Side-chain swaps in a nanobody against HapK

The target was the REDY-like protein HapK from Sphingomonadaceae: MRYILHVTSRAVAGREAEYDRWYDEVHSVEMCRLPGILSCTRYRELDMTGTETGLFVADYEVETNDPAALLNSVFAAAPTMRLTDSIDMESPRFTFLKPTGPERI

The starting binder was this nanobody: EVQLVESGGGLVQAGGSLRLSCAASGFTFSDHVMVWYRQAPGKQRVVVASIDEGSKTMYSNSVKGRFTISRDNAKNTVYLQMNSLKPEDTAVYYCARNAVTEDKVIFHWGQGTQVTVSS

Co-folded model of the target and the binder:
Amino acid sequence: MRYILHVTSRAVAGREAEYDRWYDEVHSVEMCRLPGILSCTRYRELDMTGTETGLFVADYEVETNDPAALLNSVFAAAPTMRLTDSIDMESPRFTFLKPTGPERI
Amino acid sequence: EVQLVESGGGLVQAGGSLRLSCAASGFTFSDHVMVWYRQAPGKQRVVVASIDEGSKTMYSNSVKGRFTISRDNAKNTVYLQMNSLKPEDTAVYYCARNAVTEDKVIFHWGQGTQVTVSS
């Protein structure tokens, strides 16, 4: 079944450009090589004035019969990945989103 | 309360071996991925090995072939057998659980155990 794995995070203050580049060039590529992770689309959150809040967003399209097991497999793969110390280690949040129907135009 | 207590560190000459232990309590140990981290002075924290709930293991390239992670679910204990130790393995070693709750990654780790490898 297809889901979106919605991930939010923040960089260590002052290291946002380093974090953004690492995510684009290293992390999203390594994540998409994992079984069941099909693609990644990245966003920066804005407030209502159009100002960036500092929150980084990654939406992964995933195919899995067990979302919790897929997420555990991601954590188990961490030793094989190139990690960053520019991440705020307390910031990551993970949510699975279930599609409810086709895109409405 | 989650508790993780690392032990088994010490001073060893290059080429030597150590076995680290991590006693866990306060959670359902068998349901969690367990991870060994290390941090050298002035360096970033890095992951060295993981073991999932089905005992499947993964290793960083820097320790693959030299370190072995294992678990004993009856004793709520995770181990790290470290062979062919090198001076660059000198660090504080932390056992951790990485788990997801409803909305965040949870990091629980102990006090760490110092491993010092002399040349």

The site on HapK included a helical stretch (L71, N72 and F75 to T80), loop residues such as L83, T84, D85, M89 and E90, and a strand (R93 to T95). Numbering is sequential along each chain, with no antibody scheme. All the structures and outcomes here were predicted by a structural model and remain unverified by experiment.

We begin with S50M, in the binder's CDR2, which scored below the starting design. Neither the serine nor the longer methionine version could be placed reliably on HapK, so there were no contacts to explain the difference.

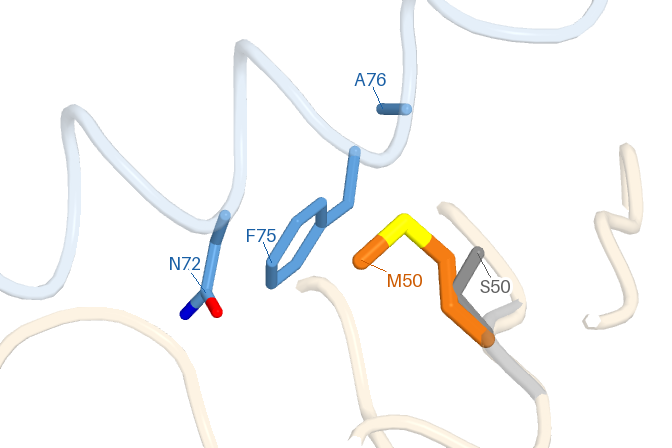
S50M near target N72, F75 and A76, with the old binder laid onto the new pose, the old side chain gray, the new one orange and target residues blue. In every panel, a dashed line is a polar contact in that particular model; only those that persist from model to model count as bonds in the text.

The next mutant paired V33F in CDR1 with E53S in CDR2, and it underperformed the start in silico. It added a ring and removed a charge, but its placement stayed uncertain, and neither swap could be blamed alone.

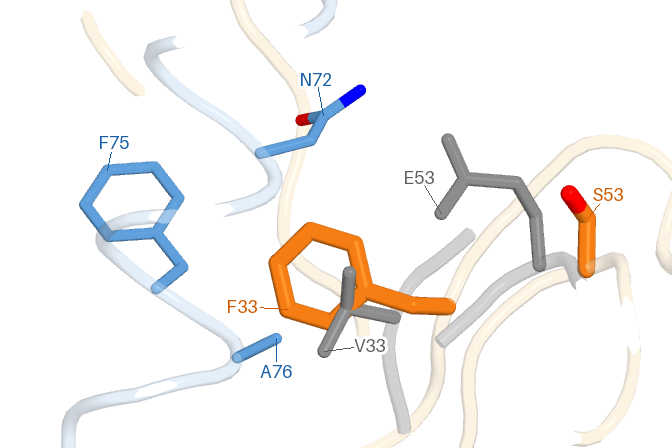
V33F and E53S beside target N72, F75 and A76.

In CDR3, F107V also scored below the start. An aromatic ring gave way to a small branched side chain, again with no dependable complex to interpret.

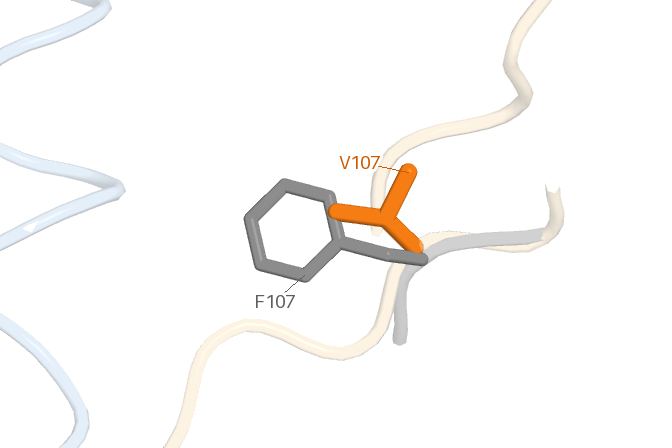
F107V, with the old binder laid onto the new pose and no target residue near enough to draw.

K104G, in the same loop, outperformed the start in silico and became the best design so far. The nanobody now settled into a defined position, with its glycine just brushing target F94 and T95. Removing the long, positively charged lysine may have let CDR3 lie against that strand, where binder V105 made a backbone hydrogen bond with target F94.

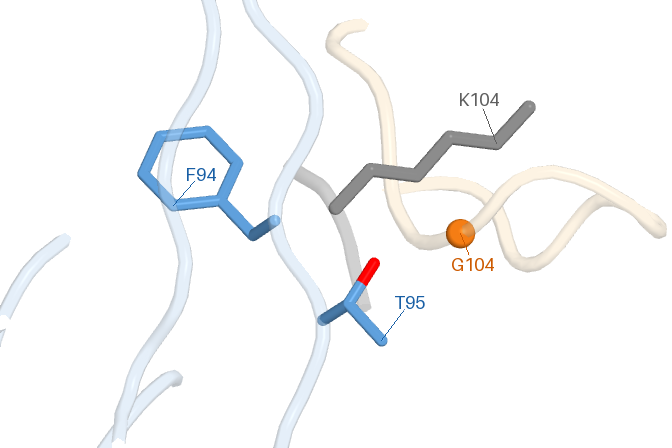
K104G beside target F94 and T95, with the old binder laid onto the new pose.

With that glycine carried forward, S50R scored far below the best design so far. The serine had rested against target A76 and P79 and hydrogen-bonded to the backbone of A76. Arginine was probably too large for that space, and the mutant had no clear placement.

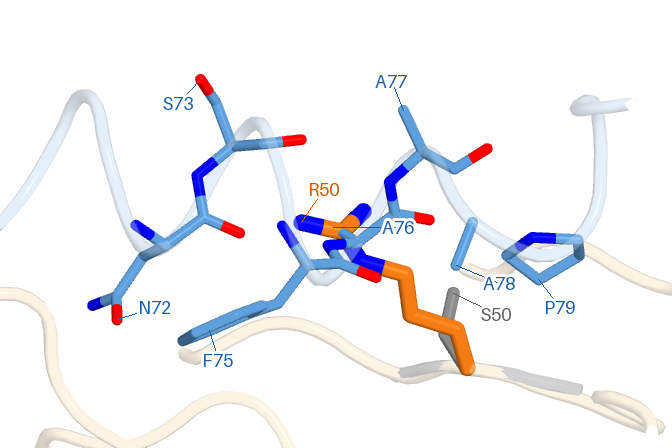
S50R laid onto the earlier pose, near target N72, S73 and F75 to P79.

Combining V33F with V105M in CDR3 gave a mutant that underperformed by a wide margin in silico. Binder V33 had sat against target N72, F75 and A76, and binder V105 against target L71, F75 and F94. The complex became uncertain, perhaps because one or both larger side chains crowded these surfaces.

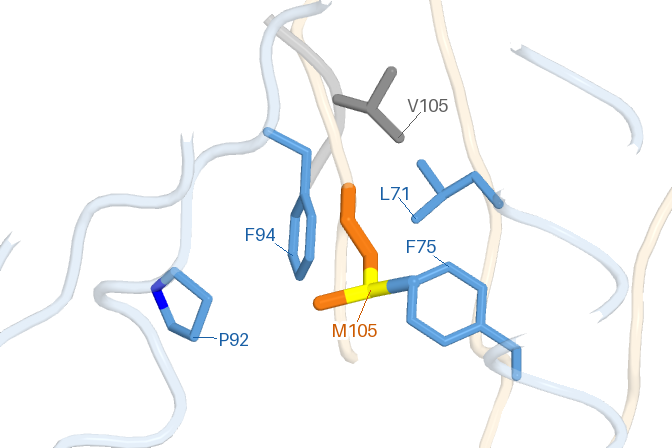
V105M with target L71, F75, P92 and F94.

S50M was then made on the G104 background, where it scored far below the best design so far. Methionine has no hydroxyl to replace the serine's bond to target A76, and it needs more room. Either could explain why the nanobody lost its defined position.

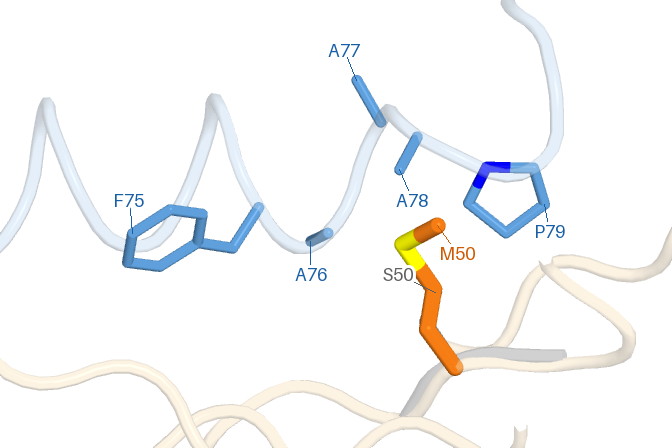
S50M laid onto the earlier pose, beside target F75 to P79.

E53L, in CDR2, scored far above the best design so far and was kept. The glutamate had hydrogen-bonded to target N72, which leucine only grazed. In the binder's framework, R45 gained a hydrogen bond to the backbone of target T84 and a salt bridge with target D85, while binder Q44 and V47 lost their packing on target D85 and L83, respectively. Holding a charge beside the helix may have cost more in lost hydration than the hydrogen bond repaid, though the framework changes could also have contributed.

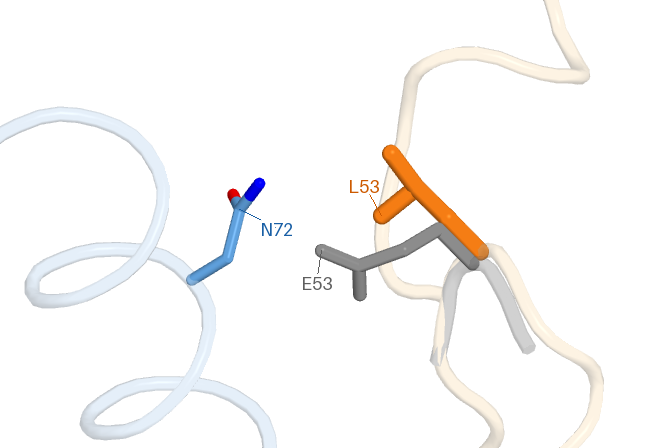
E53L next to target N72.

Next came H32N in CDR1 with I106F in CDR3, a pair that outperformed the E53L design in silico and was carried forward. Binder position 32 had no lasting target contact before or after, while position 106 lay against target R93 in both designs. An aromatic face can suit arginine's flat, charged group, but the two swaps were never separated, so neither earned the credit alone.

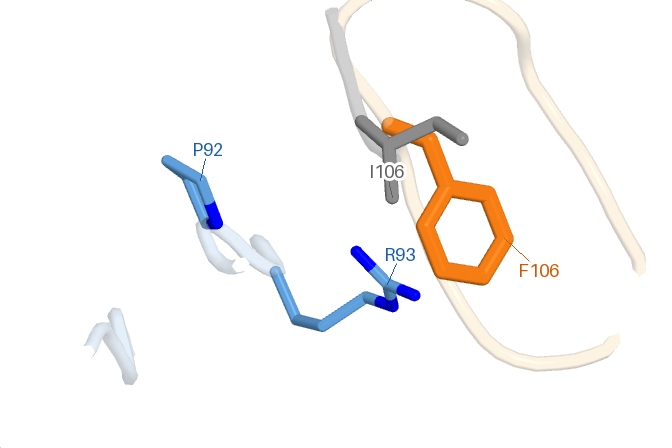
I106F with target P92 and R93.

G104K put the lysine back, and it scored below the best design so far. Lysine found no steady partner, binder V105 lost its backbone bond to target F94, and binder F106 came off target R93. In the framework, Y37 left target M89 while binder S60 met target P79. The losses along the strand supported the idea that glycine let CDR3 sit close.

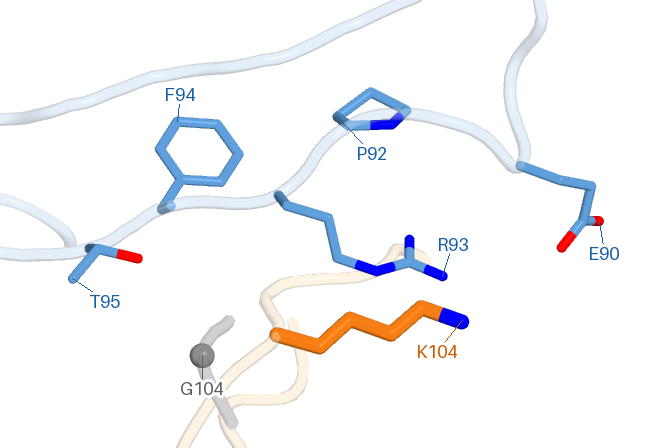
G104K near target E90 and P92 to T95.

With V35Y in CDR1, the design underperformed heavily in silico. Tyrosine kept valine's contact with target F75 and added a hydrogen bond to its backbone, but the nanobody shifted. Binder V100 reached target A68, while binder Y37 lost target M89, and binder Q39 and R45 lost hydrogen bonds to target D85. The local gain apparently came at the expense of the framework's hold on the loop.

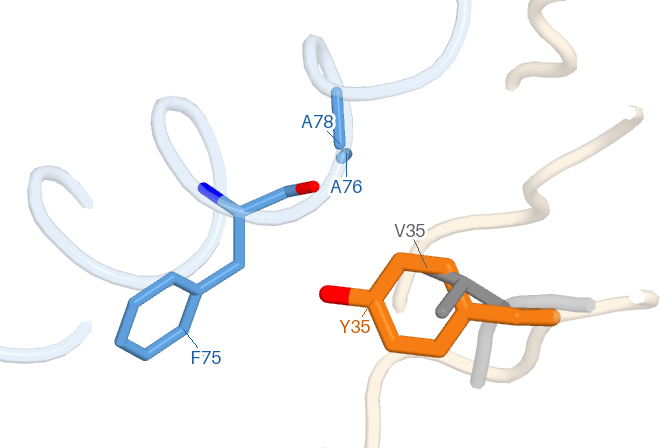
V35Y beside target F75, A76 and A78.

S50A scored far below the best design so far. Alanine is serine without the hydroxyl, so crowding could hardly explain why this mutant had no reliable placement. That pointed to the hydrogen bond with the backbone of target A76 as important in its own right.

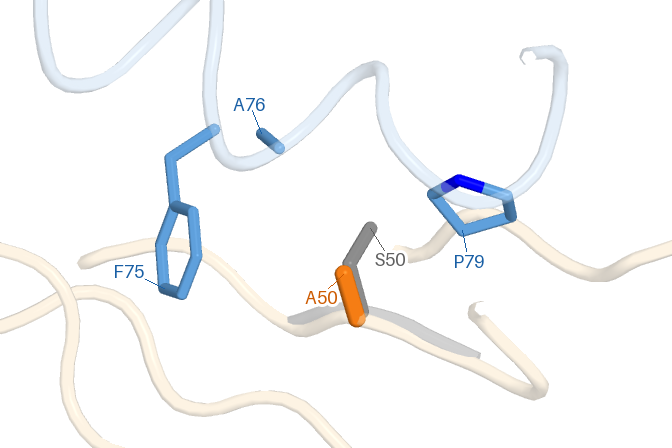
S50A laid onto the earlier pose, with target F75, A76 and P79.

Back in CDR3, V105P greatly underperformed in silico. Valine had nestled against target L71 and F94 and paired with the backbone of F94. Proline lacks an amide hydrogen and constrains the chain, which probably disrupted that pairing and left the complex ill defined.

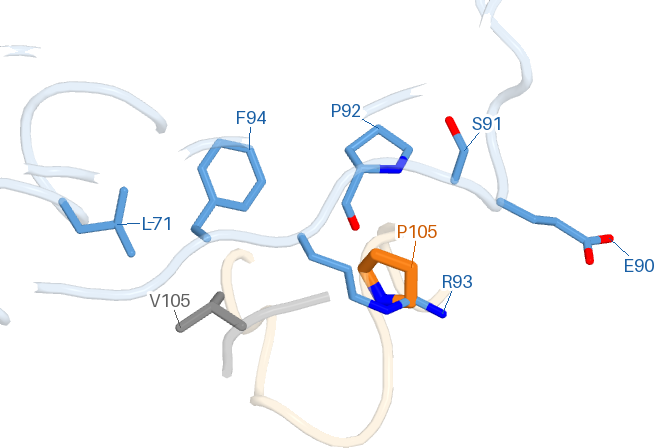
V105P laid onto the earlier pose, near target L71 and E90 to F94.

One residue earlier, G104F scored below the best design so far. Where glycine had skimmed target F94 and T95, the new ring leaned on target R93, and binder F106 lost its own contact there. One ring seemed simply to have displaced the other.

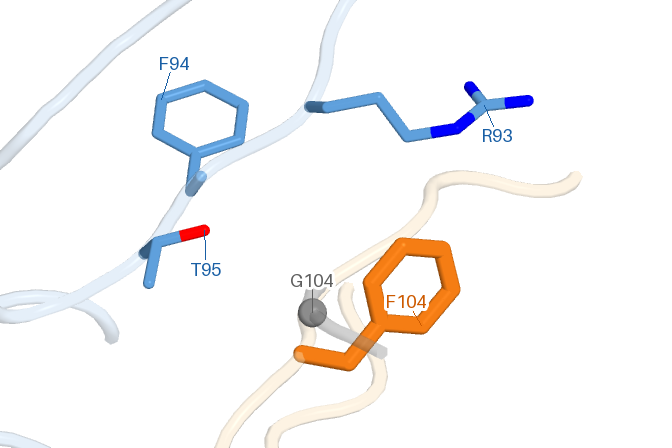
G104F with target R93, F94 and T95.

The CDR3 double mutant of D103T and F106W underperformed in silico. Threonine, like aspartate, hardly reached target T95, and tryptophan lay on target R93 as phenylalanine had. Target F75 gained contact with binder V105 and lost it with binder V35. These small changes did not clearly explain the result.

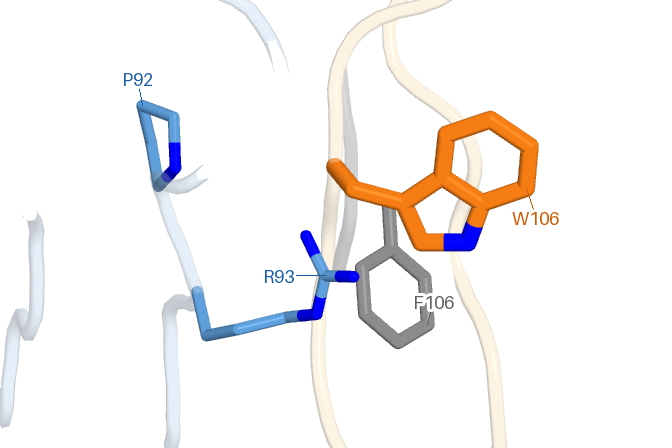
F106W beside target P92 and R93.

M58I, in CDR2, scored about level with the best design so far and was not kept. Methionine had lightly touched target A76, A77, P79 and T80. Isoleucine settled against target P79, as did binder S60, but the closer packing brought no evident benefit.

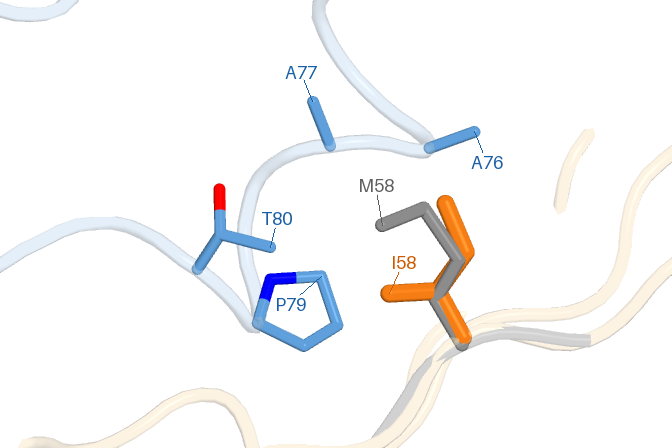
M58I with target A76, A77, P79 and T80.

N98T, in CDR3, made little difference in silico, so the asparagine stayed. Both side chains rested on target F75. Binder S60 gained target P79 and binder V100 gained target A68 and L71, while binder V33 and V35 left target F75 and binder Y37 left target M89. The gains and losses may have cancelled.

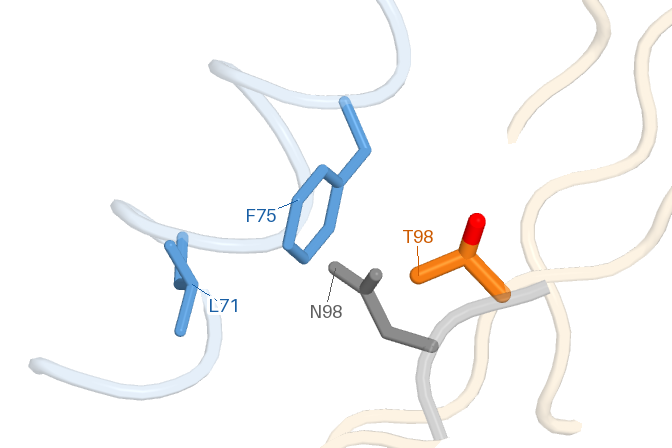
N98T near target L71 and F75.

The S50I mutant scored far below the best design so far. Isoleucine brought branched bulk and no hydroxyl to the spot beside target A76 and P79, and no trustworthy complex emerged. Taken with methionine, arginine and alanine, this suggested a position suited to a side chain both small and able to hydrogen-bond.

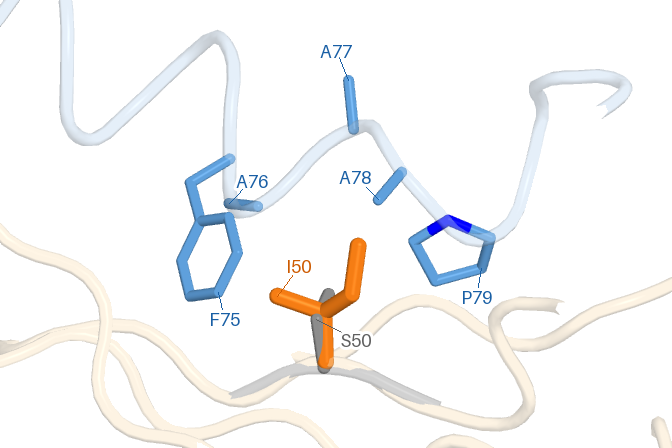
S50I laid onto the earlier pose, beside target F75 to P79.

M58V roughly tied with the best design so far, which stayed unchanged. Like isoleucine, valine replaced methionine's glancing contacts with packing on target P79, joined by binder S60. The position appeared tolerant of these hydrophobic shapes.

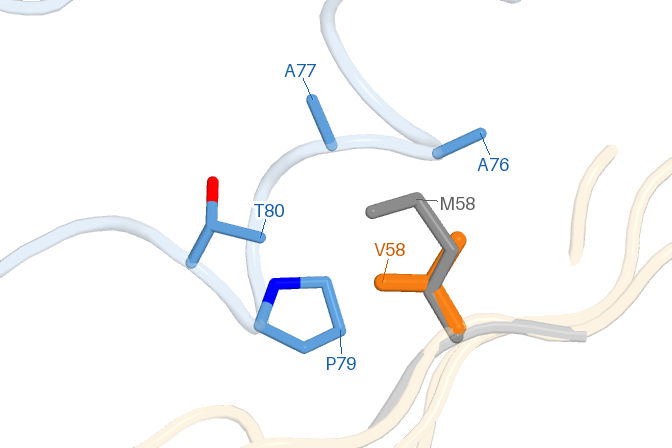
M58V with target A76, A77, P79 and T80.

The best design overall carried H32N, E53L, K104G and I106F. It scored far above the start and had a confidently predicted interface.

Its sequence was: EVQLVESGGGLVQAGGSLRLSCAASGFTFSDNVMVWYRQAPGKQRVVVASIDLGSKTMYSNSVKGRFTISRDNAKNTVYLQMNSLKPEDTAVYYCARNAVTEDGVFFHWGQGTQVTVSS

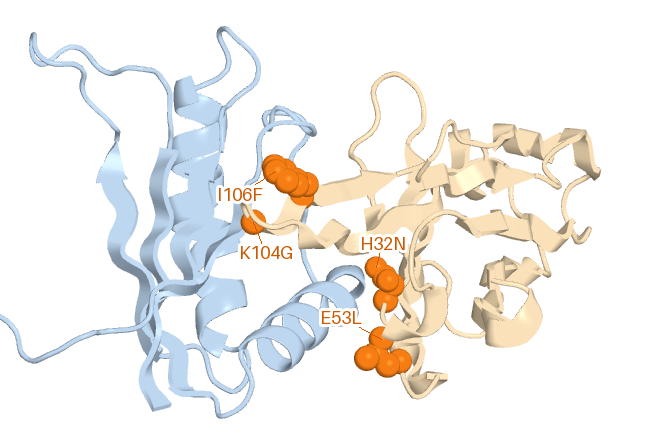
The whole final complex, with HapK pale blue, the nanobody pale orange and the side chains that differ from the start as orange spheres.

So what did HapK want from a binder? Along the helical stretch, the predictions favored compact side chains: valines at binder positions 33 and 35, which joined binder N98 and F107 around target F75, and serine at binder position 50, bonded to the backbone of target A76. At binder position 53 they strongly preferred leucine to glutamate, while position 58 accepted methionine, isoleucine or valine, and position 98 asparagine or threonine.

Along the strand, they favored glycine at binder position 104 and valine at 105, paired with the backbone of target F94. Binder F106 covered target R93, although its benefit was seen only together with H32N. The framework held the target's loop, with polar Q39, Q44 and R45 hydrogen-bonding along target L83 to D85, and the binder's aromatic Y37 and W109 resting on target M89.

The predictions argued against replacing binder S50, or putting tyrosine at 35, a large side chain at 104 or proline at 105. They favored keeping helix, loop and strand engaged together over adding one contact that unsettled the rest.